Scientist: The target is a PTS EIIA type-2 domain-containing protein from Pelagibacterium, possibly one domain of a longer chain.
Target sequence: MALSSVSFEIEFTIDNLSKSRKAALSTLGQRIGTLRPAIFAHDITRCFLAREMLGSTAIGSGVAAPHTIFEQVCPPLIHVTHLKHPVDFRAEDARPVDVLLCAVGNRHDIRWLHIALPRLARLAKLPHLAAKLRAAKSGCAVEDILASVGIYSERTMPKKAA
Starting binder, a 94-residue minibinder: DDDDKIDKKAKKVAKELLKDVKPDDIQYALEDIMYEVLDLYDDDDDDDDSDVVKKFKKLAKAILKEQMKYYETGDKDKFIKKAKKLLKKFLKKN
Every structure and outcome we discuss is a model's prediction, not a laboratory measurement.

Scientist: The first variant is M34Q/Y71N. What do the old side chains touch?

Colleague: Binder M34, on helix 2, sits against target A50, M53 and L54. Binder Y71, on helix 3, rests on target H114. The variant underperforms the starting design in silico, so the start remains the current lead. The model doesn't settle on a reliable placement, so the new contacts can't be read. A polar amide at 34 probably suits those greasy neighbours less well than methionine, but with two edits together neither can be blamed alone.

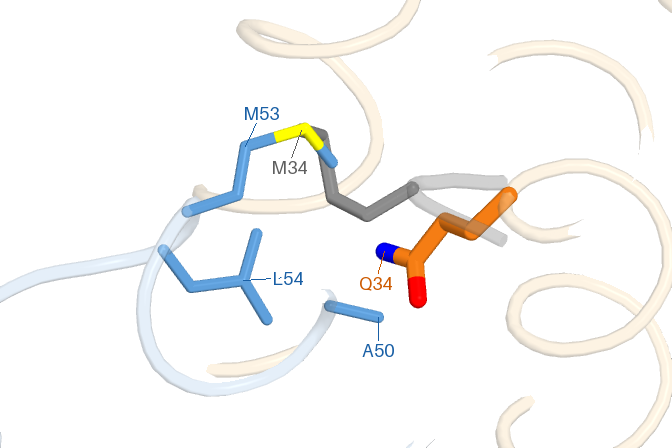
Close-up of M34Q, with the old side chain gray, the new one orange and target residues A50, M53 and L54 blue. Only one of the repeated predictions is pictured each time, with dashes for its possible hydrogen bonds; the discussion ignores those that don't recur across predictions.

Scientist: Now M34L alone. It keeps a hydrophobic side chain beside target A50, M53 and L54. Does that matter?

Colleague: It is expected to be a weaker binder than the current lead, which stays as it is. Again the predicted placement is too uncertain to give contacts. Polarity can't be the whole story at 34, since leucine is hydrophobic too. Perhaps methionine's longer, unbranched chain fits better, though no contacts are there to confirm it.

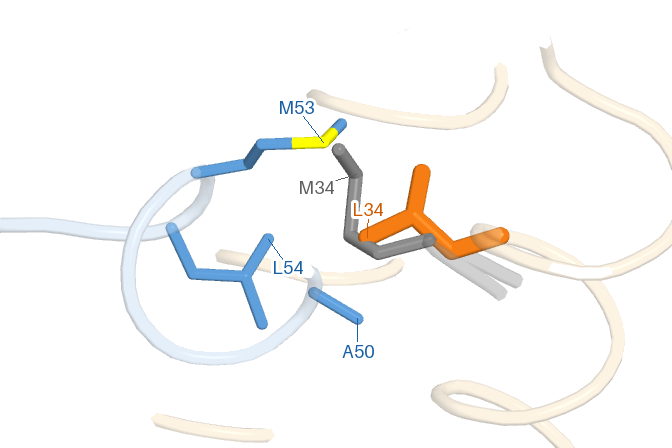
Close-up of M34L beside target residues A50, M53 and L54.

Scientist: Next is E31N/M34W. M34 has the same three neighbours as before; what about E31?

Colleague: Binder E31 is also on helix 2, where it hydrogen-bonds to target T68. With both edits in place, the modelled interaction gets weaker, and the current lead is kept. No dependable placement emerges here either. Tryptophan may be too bulky for the space methionine fills, but the asparagine changes at the same time, so the loss can't be assigned.

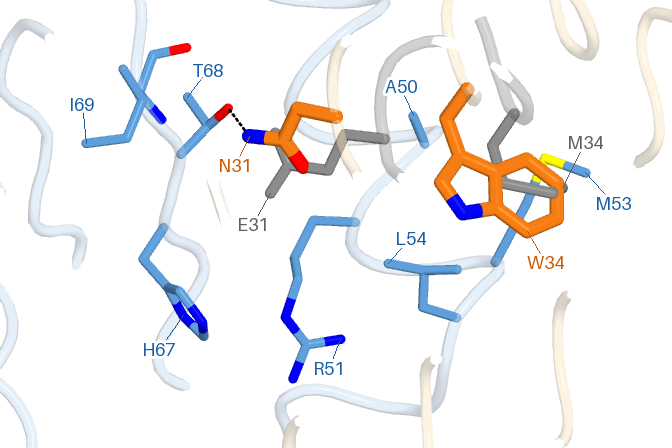
Close-up of E31N/M34W, with target residues including A50, M53, L54 and T68.

Scientist: Then E31D, by itself. The charge stays and the side chain gets shorter. What happens to the hydrogen bond with target T68?

Colleague: Predicted affinity decreases relative to the current lead, and E31 is retained. The model gives no trustworthy placement, so the fate of that bond is unknown. A likely reason is reach: aspartate is one carbon shorter than glutamate, so keeping the charge may not be enough.

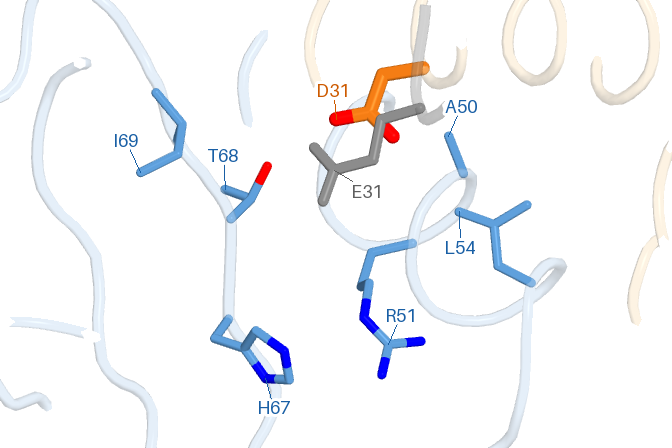
Close-up of E31D near target residues R51, T68 and I69.

Scientist: K57L/Q67T moves to helix 3. What do those two residues do?

Colleague: Binder K57 lies against target M53, and binder Q67 makes only slight contact with target H114. The variant scarcely differs from the current lead in predicted affinity, so the lead doesn't change. L57 just grazes M53, T67 has no lasting contact with the target, and the backbone hydrogen bond from binder D44 to target R90 disappears. Both positions probably sit at the margin of the interface, where a change in polarity matters little.

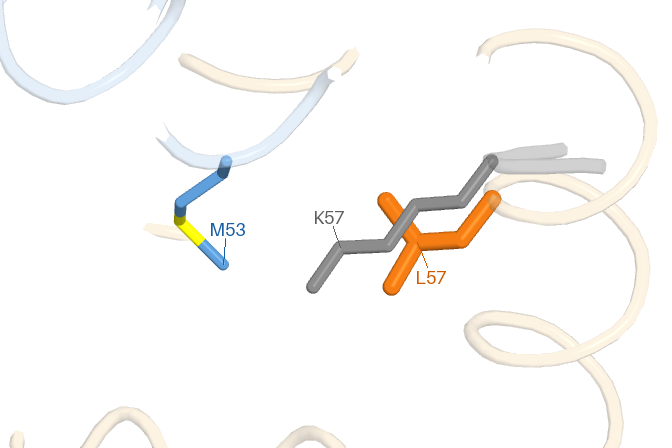
Close-up of K57L beside target residue M53.

Scientist: Back to helix 2 for Y35L/L38M. What do the old residues contribute?

Colleague: Binder Y35 leans on target R46 and C47, and its backbone hydrogen-bonds to R46. Binder L38 covers target R46, L49, A50 and M53. This variant outperforms the current lead in silico by a wide margin, so both edits are carried forward.

Scientist: What changes in the contacts?

Colleague: L35 keeps its old contacts and adds target A50, while M38 holds L49, A50 and M53 but leaves R46. Elsewhere, binder D44 swaps its backbone hydrogen bond to target R90 for a salt bridge with K22, binder A60 meets L54, and binder L64 meets R51. Two flexible hydrophobic side chains may simply suit this greasy surface better. The edits arrive together, so the gain can't be divided between them.

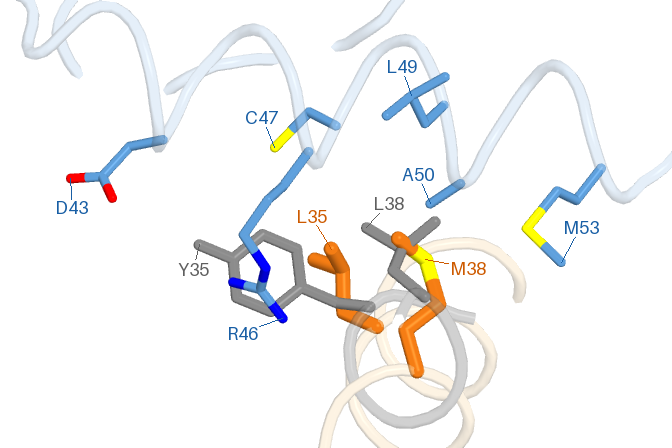
Close-up of Y35L/L38M, with target residues including R46, C47, L49, A50 and M53.

Scientist: On that new lead, the next variant is L35N/Y71W. L35 touches target R46, C47 and A50. And Y71?

Colleague: In this lead, binder Y71 covers target H114, L117 and P118. The double edit is expected to be a weaker binder, so L35 and Y71 stay. N35 keeps only its backbone hydrogen bond to R46, and W71 shifts to target H67 and L117. The short, polar asparagine probably gives up useful packing, but the tryptophan may share the blame.

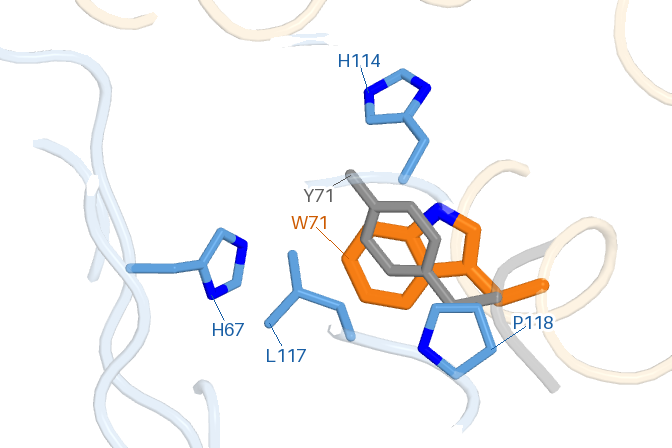
Close-up of Y71W, with target residues H67, H114, L117 and P118.

Scientist: Now Y28F/E31F, two phenylalanines on helix 2. What do they replace?

Colleague: Binder Y28 rests on target I69 and R107. Binder E31 lies against R51 and T68 and hydrogen-bonds to T68. The modelled interaction gets much weaker, and the current lead stands. The model can't place this variant with confidence. Phenylalanine can't hydrogen-bond through its side chain, so the lost link to T68 is a plausible cause, though Y28F is not tested separately.

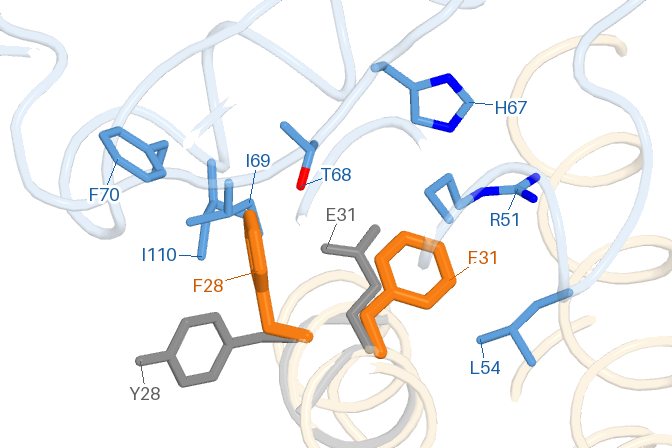
Close-up of Y28F/E31F laid onto the earlier design's pose, with target residues including R51, T68, I69 and I110.

Scientist: D24E/L64R pairs a loop residue with one on helix 3. What are their contacts?

Colleague: Binder D24 sits against target I110, and binder L64 against target R51 and L54. The variant falls far behind the current lead in predicted affinity, so neither edit is kept. E24 still meets I110. R64 still touches L54 and its side chain hydrogen-bonds to L54's backbone, but it brings a positive charge close to target R51. That repulsion is the likeliest problem. The backbone hydrogen bond from binder L35 to R46 also goes.

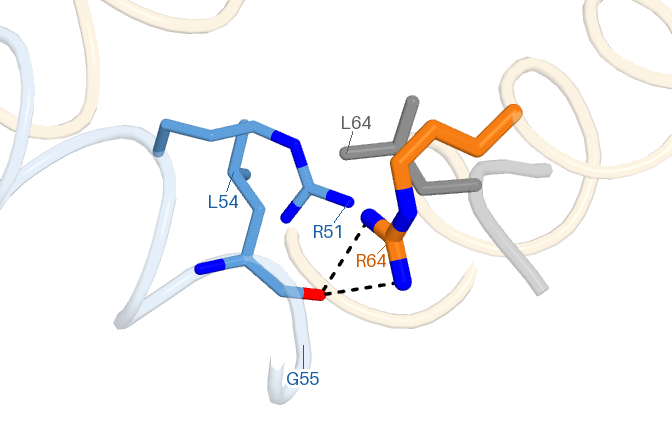
Close-up of L64R, with target residues R51, L54 and G55.

Scientist: D43T/L64D reverses the charge at 64. Does target R51 welcome it?

Colleague: L64 starts from the same R51 and L54 contacts, and binder D43, in a loop, has only a faint contact with target M53. The variant underperforms the current lead in silico, and L64 remains. D64 does form a salt bridge with R51, T43 behaves much like D43, and binder L30 picks up target L54. The likely cost is that D64 no longer covers greasy L54, and one new charge pair doesn't make up for it.

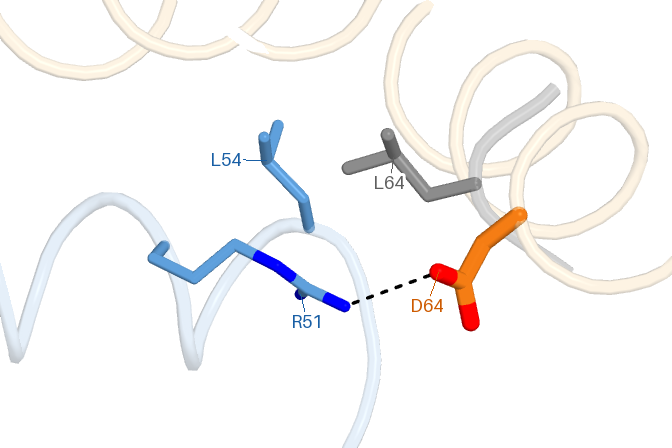
Close-up of L64D, with target residues R51 and L54.

Scientist: L35K puts a positive charge on helix 2. L35 currently touches target R46, C47 and A50, with a backbone hydrogen bond to R46.

Colleague: Predicted affinity increases over the current lead, and K35 is carried forward. K35 keeps all three neighbours but loses the backbone hydrogen bond, while binder L30 gains contact with target L54. Lysine's long carbon chain can probably cover the same surface. Why it should beat leucine, with target R46 so near, the contacts don't explain.

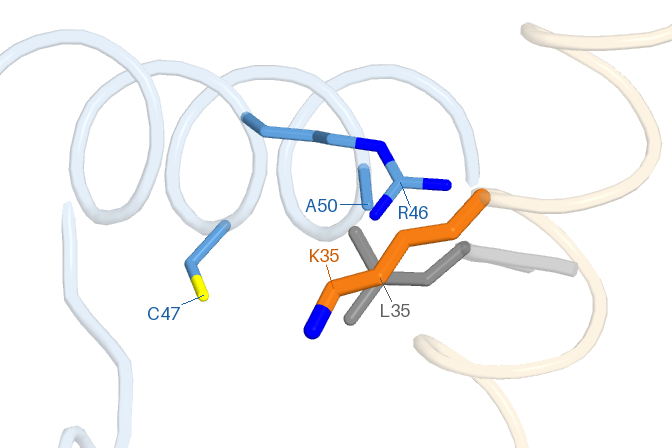
Close-up of L35K, with target residues R46, C47 and A50.

Scientist: F56V trims an aromatic residue on helix 3. What does F56 hold?

Colleague: It rests on target L54. The variant is expected to be a weaker binder than the current lead, so F56 stays. V56 has no lasting contact with the target, probably because it is too small to reach L54. Binder Y71 also lets go of L117 and P118, and new contacts from binder V37 to M53 and binder M38 to R46 don't compensate.

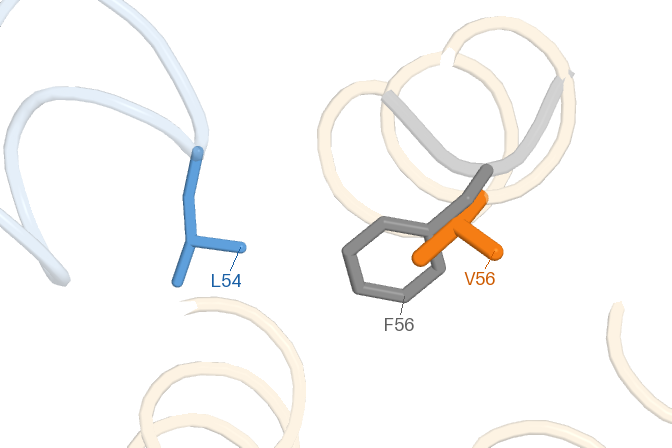
Close-up of F56V beside target residue L54.

Scientist: D4E is on helix 1. Does D4 touch the target at all?

Colleague: Not in any lasting way, and neither does E4. Predicted affinity is essentially level with the current lead, which is left unchanged. That is unsurprising for a swap that keeps the charge away from the interface.

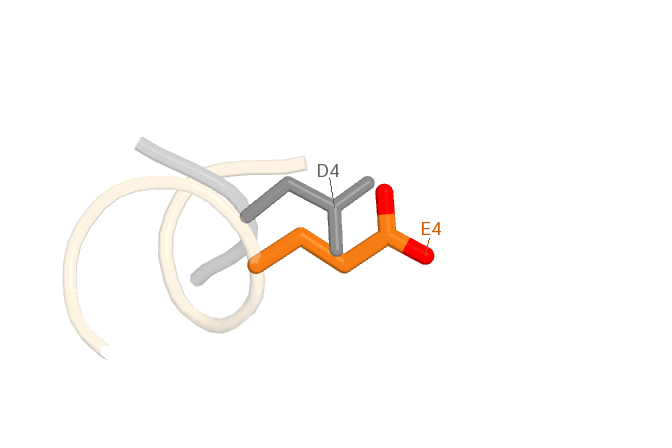
Close-up of D4E, with no target residue near enough to be drawn.

Scientist: F56I/K57M edits two neighbours on helix 3. F56 holds target L54; what about K57?

Colleague: Binder K57 makes only light contact with target M53 and L54. The modelled interaction gets much weaker, and the current lead holds. I56 loses L54, M57 just brushes M53, and the salt bridge between binder D46 and target R90 is gone, although M38 gains R46. As with valine, the smaller side chain at 56 probably leaves L54 uncovered, but K57M may contribute.

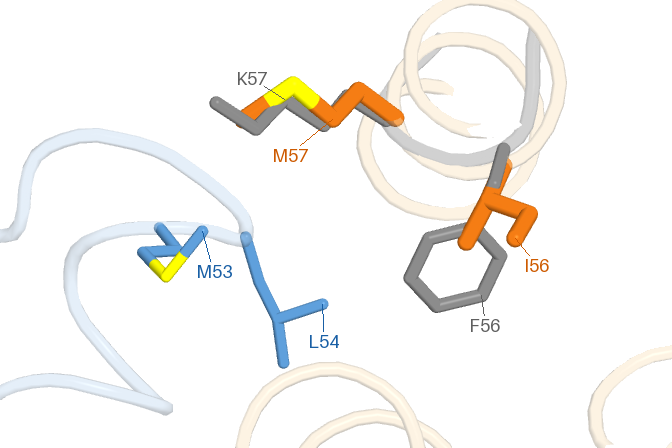
Close-up of F56I/K57M, with target residues M53 and L54.

Scientist: D25Y/Y71F changes a loop residue and a helix 3 residue. What would be given up?

Colleague: Binder D25 has a salt bridge with target R107. Binder Y71 sits on H114, L117 and P118 and hydrogen-bonds to H114. The variant outperforms the current lead in silico, so both edits are kept. Y25 now rests on target I110, F71 keeps H114 and P118, and binder Y28 gains T68. Extra hydrophobic contact at I110 may outweigh the lost polar links, but the two edits aren't separated.

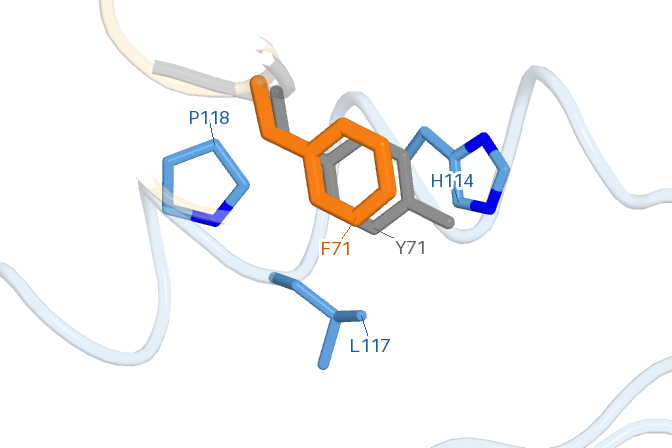
Close-up of Y71F, with target residues H114, L117 and P118.

Scientist: D44N removes a loop charge. D44 packs against target K22 and pairs with it in a salt bridge. Is that bridge needed?

Colleague: Apparently not much: the variant comes out about even with the current lead, and D44 stays. N44 has only a glancing contact with K22. The salt bridge is probably exposed to water and worth little.

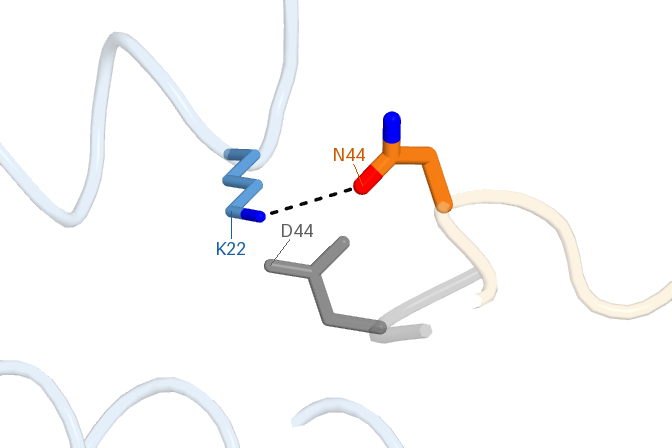
Close-up of D44N beside target residue K22, with the old binder laid onto the new pose.

Scientist: And Q27E/L40K, both on helix 2?

Colleague: Binder Q27 rests on target R51, while L40 has no stable target contact. The variant is expected to be a weaker binder, and the current lead is unchanged. E27 actually adds a salt bridge with R51 and a hydrogen bond to H67, and K40 still touches nothing. K35 loses A50, and D44 no longer packs against K22. Those small losses don't clearly explain the result.

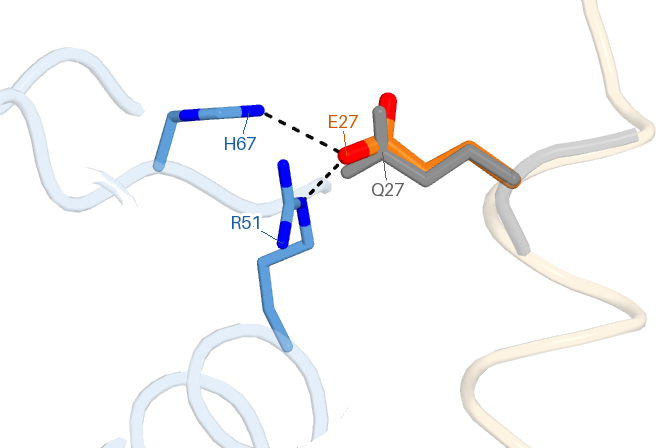
Close-up of Q27E, with target residues R51 and H67.

Scientist: Which design is the overall best, then?

Colleague: The one carrying D25Y, Y35K, L38M and Y71F, predicted to be a far stronger binder than the start.
Best design: DDDDKIDKKAKKVAKELLKDVKPDYIQYALEDIMKEVMDLYDDDDDDDDSDVVKKFKKLAKAILKEQMKYFETGDKDKFIKKAKKLLKKFLKKN

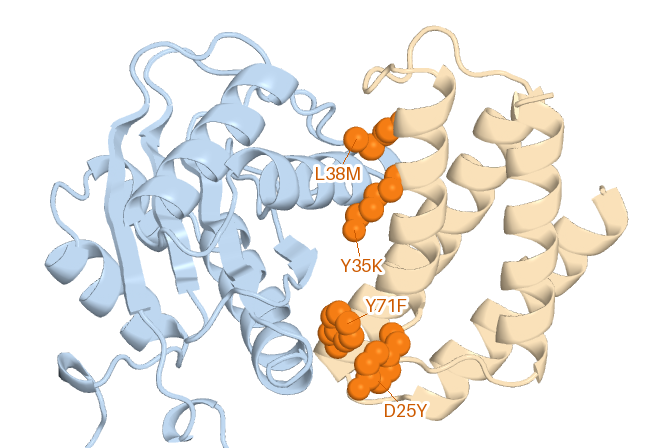
The whole final complex, with the target pale blue, the binder pale orange and the side chains that differ from the start shown as orange spheres.

Scientist: What does this target want from a binder?

Colleague: The predictions favor a greasy core around target A50, M53 and L54. Keep methionine at 34, where leucine alone loses and glutamine and tryptophan lose in company. M38 belongs to a winning pair. At 56, keep phenylalanine against L54, since valine alone loses. At 64, keep leucine; both charged versions lose, each alongside another edit.

Scientist: And around that core?

Colleague: Keep glutamate at 31 for target T68, as even aspartate loses. Position 35 favors a long side chain over R46, C47 and A50, with lysine ahead of leucine; asparagine loses, though paired with Y71W. Aromatics at 25 and 71 suit I110, H114 and P118, but their gain is shared. D39 and D46 pair with target R46 and R90, though neither is tested directly. Position 44 tolerates losing its charge. Avoid trading core packing for a new salt bridge: with L64D and Q27E, each in a double edit, the added bridge brings no predicted gain.